Scientist: The target is a bacterial protein with a ParE-like toxin domain, from a type II toxin-antitoxin system. Its site spans a sheet, flanking helices and a loop.

Target: MKVYETQKFRRLREKLKSNTEKDALKNAIVEVVKNPLAYKKLKGEFKDMRRYKYTIDGQERRLIFKIEGDILYLVSFGPREGIYK

Starting 72-residue minibinder: EESAWDEFVREARRLARENGITASEAADMLFREAAARAEARALSGSSSSSSSDDVFVYDEDGLEELLRELDQ

In silico complex, binder last:
């Protein structure tokens, strides 16, 4: 399996400040790499992408990825949309 | 505050409108073009990225290095 990380994704992970957030993202990537097909597909416009949900201090995060053959694309991570009220 | 996903969606939708395709097709086009550039860089021996849309390609050993960066 090959993993493709965009420069934007890399910049986002390099901006993480806390070890808690870094560890959570690391675990998310490890779990997705182990079995990318185990996680739910998104609904709507990007239904060929999937997400892995994780929680930091009671707040939900998502690692969004696309699996195509033996290539894993790391698309985005962070809080769900609509969670900032 | 807008999430990183919301930014991705907005950018994909903009590209889709410009090219008359779906947002999903626009995202696929972005990923495929970035992958092609990464492959071309590897063949030429260049290690530098020329665009913020470029990708870094990791095999199994490279993935372990990425994960170590998160351990720091």

How do they meet?

Colleague: Every structure and binding outcome here is computed, not measured. The binder's first two helices cover a hydrophobic patch around target Phe46, Met49 and Val75. A short binder strand pairs with the target's sheet edge, and the third helix lies against target Lys26 and Ile29. Each candidate is built on and compared with the reference, the best design so far.

Scientist: What does F31L+L66M do?

Colleague: Predicted binding is about unchanged, so the start remains the reference. In the binder's second helix, Leu31 trades target Met49 for Lys66, while Met66 in the third adds target Ile29. Binder Phe8 and Leu67 lose some packing, possibly offsetting that addition.

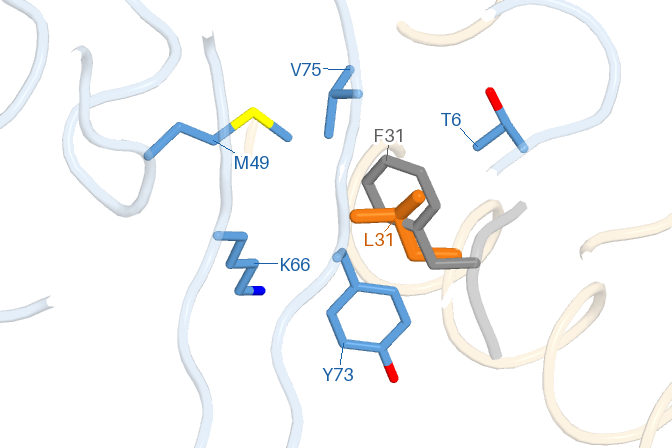
F31L near target Met49, Lys66 and Tyr73, with the old side chain gray, the new one orange and target residues blue. Each close-up shows one of several predicted models, with close polar atoms joined by dashes; the text goes by what most predictions agree on, which may be fewer bonds.

Scientist: And Y58L+L66M?

Colleague: It is predicted to bind more tightly and becomes the reference. Just past the binder's strand, Leu58 gives up tyrosine's hydrogen bonds to target Glu5 and Arg10 but keeps its packing and its backbone bond to target Val3. Those side-chain bonds therefore seem dispensable. The binder's flexible Met66 again reaches target Ile29, though neither edit is tested alone.

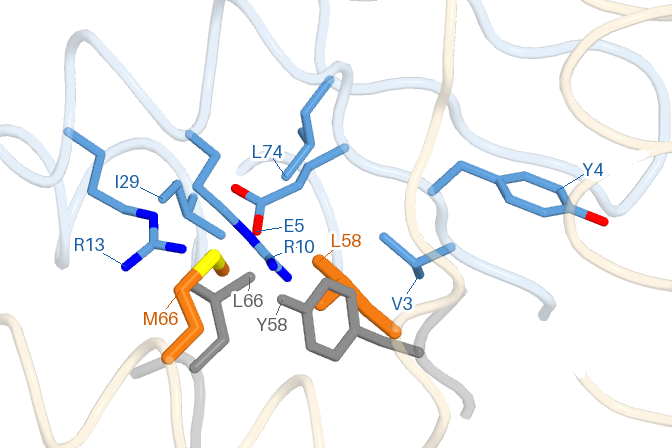
Y58L+L66M with target Val3, Glu5, Arg10 and Ile29.

Scientist: How about E7I+S51G+L70R?

Colleague: That gives a predicted loss. Binder Leu70 lay against target Leu25 and the hydrocarbon stems of Arg13, Lys22 and Lys26; arginine moves to target Asn27 and Val30. In the binder's first helix, Ile7 cannot keep the salt bridge to target Arg11, while loop residue 51 had little contact to lose. The lost packing and charge pairing may both matter.

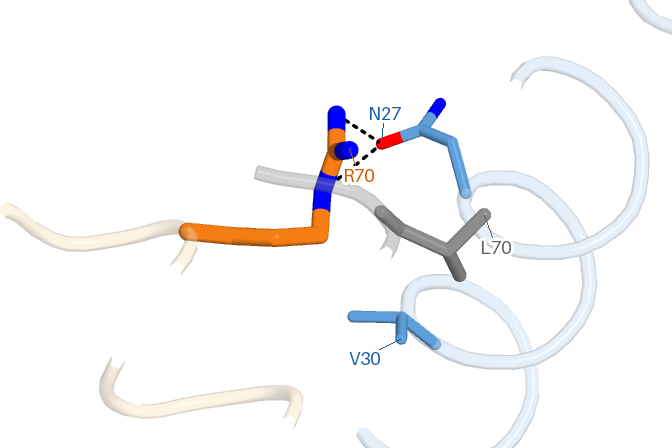
L70R with target Asn27 and Val30, the old binder overlaid on the new pose.

Scientist: What happens with D6E+S24N+F56I+L63Y?

Colleague: It outperforms the reference in silico, and all four edits carry forward. In the binder's second helix, Asn24 hydrogen-bonds to both the side chain and backbone of target Asp48, where serine reached only the side chain. In the third, Tyr63 covers target Val3, Ile29 and Val33, where leucine only grazed Ile29. Binder Ile56 preserves the strand contacts, and Glu6 meets target Glu81 despite their like charges. The added bonding and coverage plausibly help, but the credit is shared.

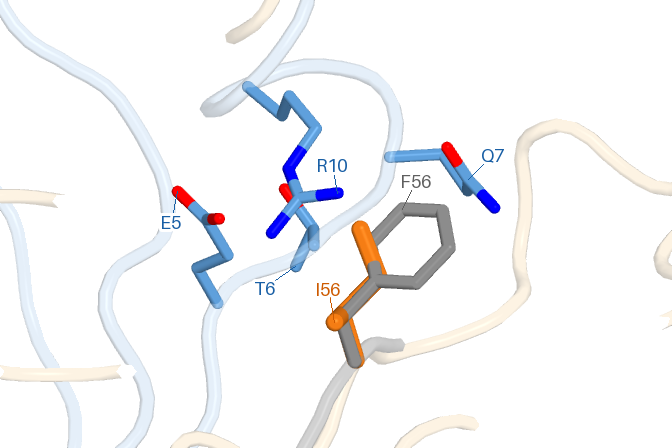
F56I with target Glu5, Gln7 and Arg10.

Scientist: What about A27I+D28L+R32I?

Colleague: It is predicted to bind far more weakly. The binder's second helix loses its salt bridges from Asp28 to target Lys66 and from Arg32 to target Glu68. Binder Ile27 still touches target Phe46, but binder Phe8 no longer does. Hydrophobic side chains probably suit this charged rim poorly.

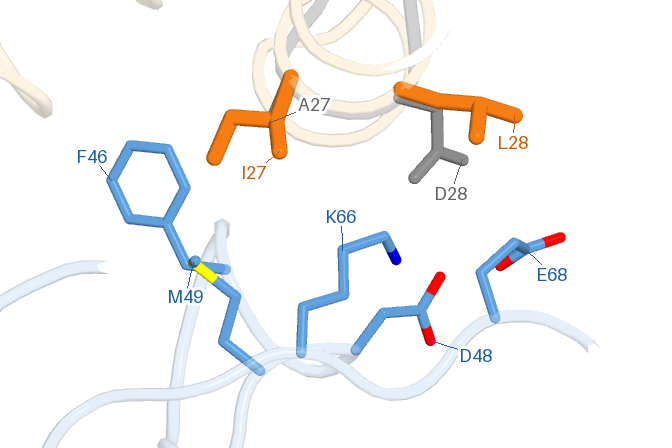
A27I+D28L with target Phe46, Lys66 and Glu68.

Scientist: And S49A+S52G?

Colleague: The prediction hardly moves, and the reference stays. Both sit in the binder's serine-rich loop. Position 49 brushes target Gln7 either way, and Gly52 loses a backbone hydrogen bond to target Lys8, apparently at little cost.

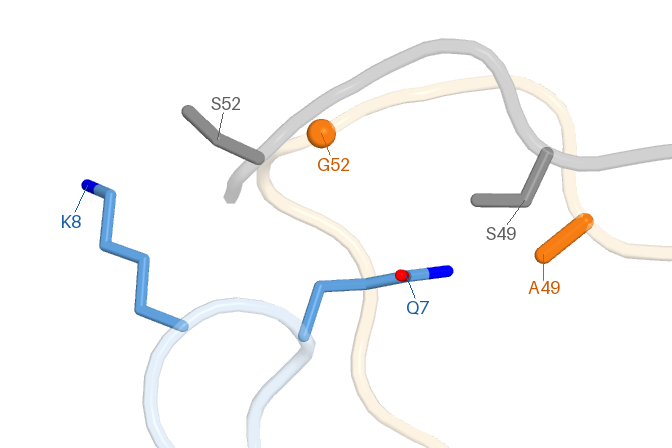
S49A+S52G with target Gln7 and Lys8.

Scientist: How does R13Q+F31I+A35S+Y63N fare?

Colleague: It underperforms severely in silico. No reliable bound arrangement emerges, so the new contacts are unknown. In the reference, binder Arg13 pairs with target Glu45, while binder Phe31, Ala35 and Tyr63 supply nonpolar packing. Disturbing them together may remove too much support.

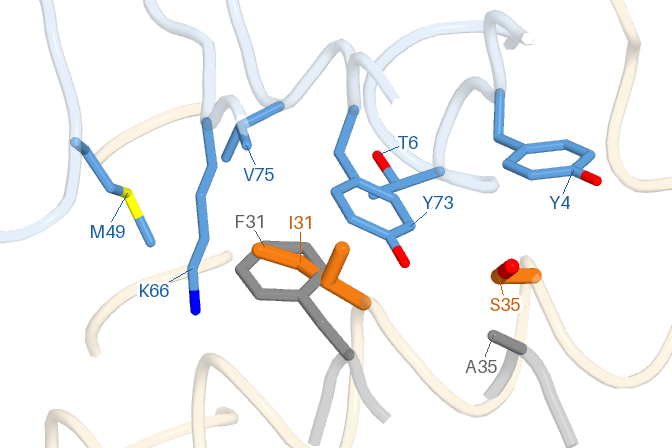
F31I+A35S with target Tyr4, Met49 and Tyr73.

Scientist: What comes of D54N+M66R+L70F?

Colleague: A large predicted loss. Binder Arg66 abandons methionine's contacts with target Arg13, Ile29 and Leu74, perhaps because a positive charge fits badly on a nonpolar patch beside another arginine. Binder Phe70 gains target Arg13 but loses Leu25 and Lys26. The strand pairing also slips: binder Asn54 loses the backbone bond to target Gln7, and binder Ile56 switches from target Glu5 to Val3.

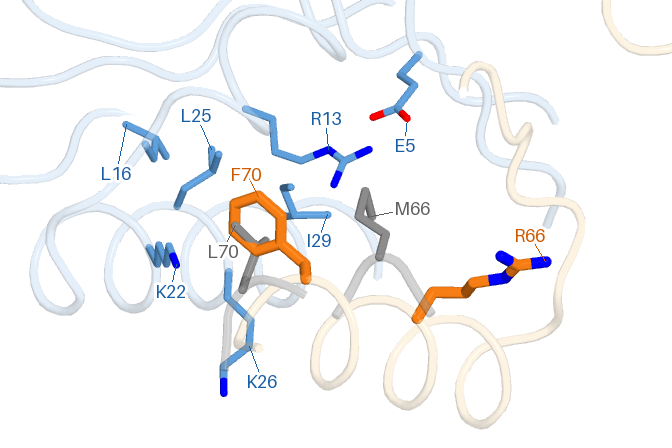
M66R+L70F with target Arg13, Lys22, Leu25 and Ile29.

Scientist: And V9L+N24Q+F31Y+D53E?

Colleague: This candidate is expected to bind much more weakly. In the binder's loop, Glu53 loses aspartate's salt bridge to target Lys8, and binder Phe8 leaves target Phe46. Yet binder Leu9 keeps its contact, Gln24 still bonds to the target loop, and Tyr31 adds target Thr6. The contacts don't readily explain so large a drop.

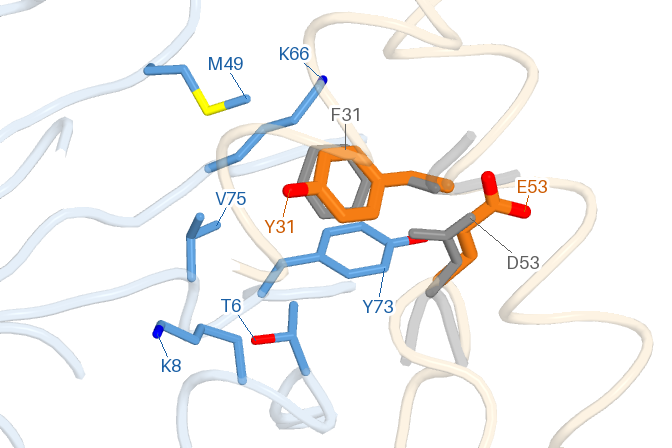
F31Y+D53E with target Thr6, Lys8 and Tyr73.

Scientist: What does N24K+E39L do?

Colleague: It brings a steep predicted loss, with no trustworthy placement of the binder. The edits remove the binder's Asn24 amide, which bonded to target Asp48, and its Glu39 carboxylate, which bonded to target Tyr4. These may secure opposite ends of the second helix.

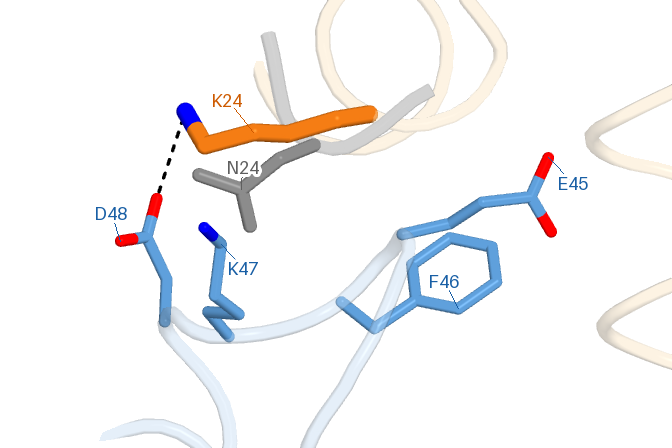
N24K with target Phe46, Lys47 and Asp48.

Scientist: What about E39L+M66W?

Colleague: It underperforms by a wide margin in silico. Binder Leu39 cannot hydrogen-bond to target Tyr4, and the bulky Trp66 trades target Leu74 for Glu5. The salt bridge from binder Arg32 to target Glu68 also disappears. Either edit could be responsible.

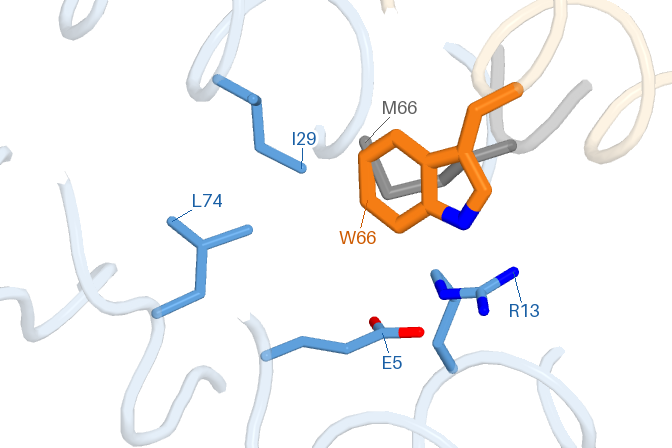
M66W with target Glu5, Arg13, Ile29 and Leu74.

Scientist: And E1D+D28S+V57P?

Colleague: A predicted gain makes this the reference. Binder Asp28 paired with target Lys66 but sat near the target's acidic Asp48 and Glu68. Neutral serine hydrogen-bonds to that glutamate, plausibly easing repulsion while staying polar, unlike the earlier leucine. Binder Pro57 keeps valine's contact with target Tyr4, and position 1 stays free. The serine's own contribution isn't isolated.

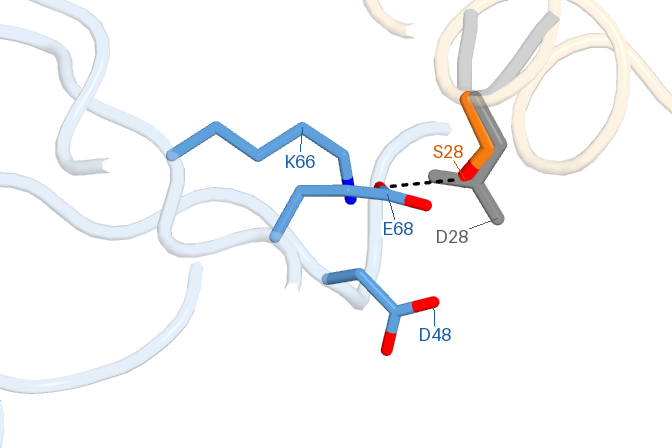
D28S with target Asp48, Lys66 and Glu68.

Scientist: What does F31L do alone on this reference?

Colleague: It is predicted to bind more tightly and is kept. Leucine retains target Lys66, Tyr73 and Val75 while giving up Met49 and a backbone bond to Tyr73. Elsewhere, binder Ala35 regains target Tyr4 and binder Glu39 pairs with target Lys2, so the smaller side chain may let the helix settle differently. F31L+L66M was neutral on the starting design, suggesting the benefit depends on context.

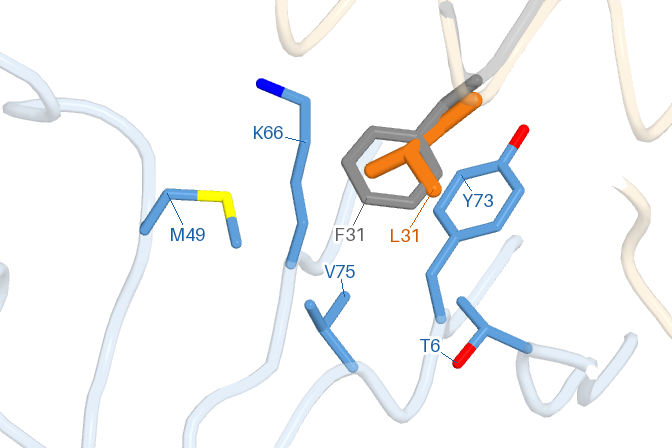
F31L with target Met49, Lys66, Tyr73 and Val75.

Scientist: How about A4W+A35W+E39Y?

Colleague: The predicted loss is large. Both tryptophans touch more target residues than the alanines did, but binder Tyr39 loses the links to target Lys2 and Tyr4, and binder Trp5 loses its backbone bond to target Ser76. The added bulk may push the helices out of position.

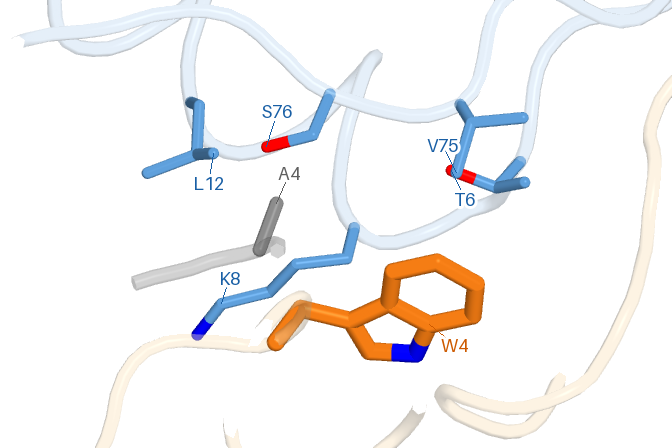
A4W with target Thr6, Lys8, Val75 and Ser76.

Scientist: And F8Y+A12L+L31M+Q72D?

Colleague: It underperforms in silico. Binder Tyr8 trades target Met49 for Lys8, perhaps because its hydroxyl disfavors burial. Binder Met31 gains target Thr6 but loses Val75, which binder Trp5 also leaves. Binder Leu12 still meets target Phe46, while the terminal Asp72 loses a backbone bond to target Lys22. Poorer central packing is a plausible cause.

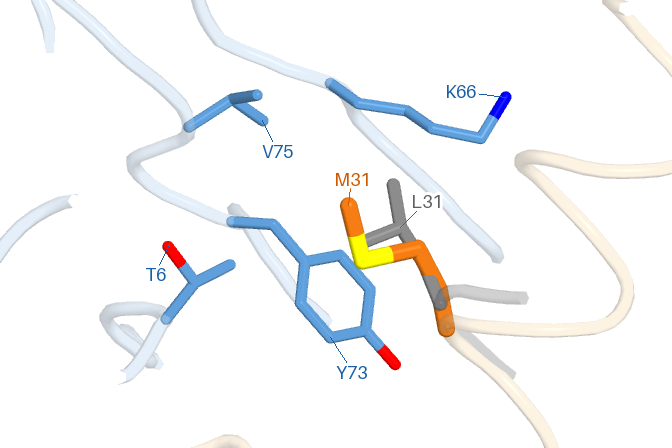
L31M with target Thr6, Lys66, Tyr73 and Val75.

Scientist: What happens with S52G+V55L?

Colleague: Predicted binding stays level, so neither edit is kept. Binder Gly52 goes from glancing contact to backbone bonds with target Gln7 and Lys8, and Leu55 on the binder's strand swaps target Glu5 for Tyr73. Extra bonds from a flexible loop need not bring a net benefit.

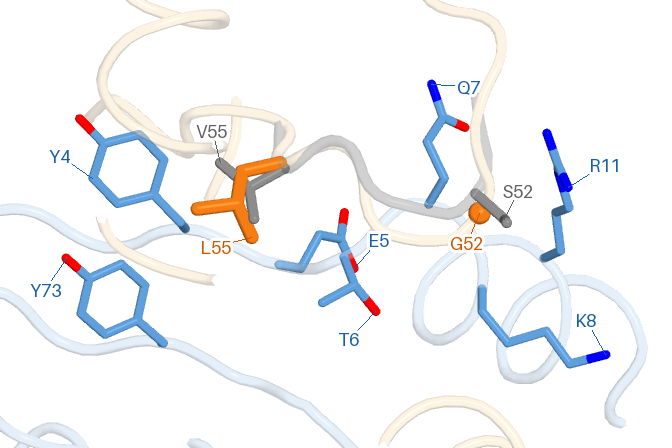
S52G+V55L with target Glu5, Gln7, Lys8 and Tyr73.

Scientist: Which design is best overall?

Colleague: The one carrying E1D+D6E+S24N+D28S+F31L+F56I+V57P+Y58L+L63Y+L66M. It is predicted to bind far more tightly than the start, with a confidently modelled interface.

Final design: DESAWEEFVREARRLARENGITANEAASMLLREAAARAEARALSGSSSSSSSDDVIPLDEDGYEEMLRELDQ

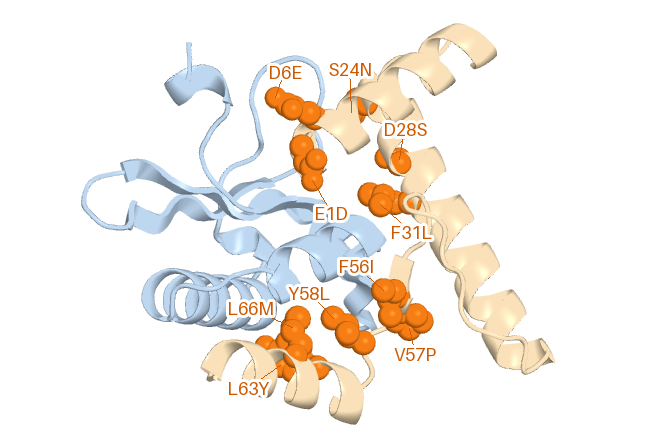
The final complex, with the target pale blue, the binder pale orange and side chains changed from the start as orange spheres.

Scientist: So what does this target want from a binder?

Colleague: The predictions favor hydrophobic cover over target Phe46, Met49 and Val75, supplied by binder Trp5, which was never varied, Phe8 and, in this setting, Leu31. They favor backbone pairing with the sheet edge through binder positions 54, 56 and 58, where aliphatic side chains suffice at the latter two. On the binder's third helix, Tyr63, Met66 and Leu70 suit the target's helical face.

Around the rim, they favor polar binder residues: Asn24 facing target Asp48, neutral Ser28 among mixed charges, Arg32 facing target Glu68, and Glu39 facing target Lys2 and Tyr4. The warnings all come from combined edits, but they argue against making that rim hydrophobic, putting arginine at binder position 66 or 70, or crowding positions 4, 35 and 66 with tryptophan.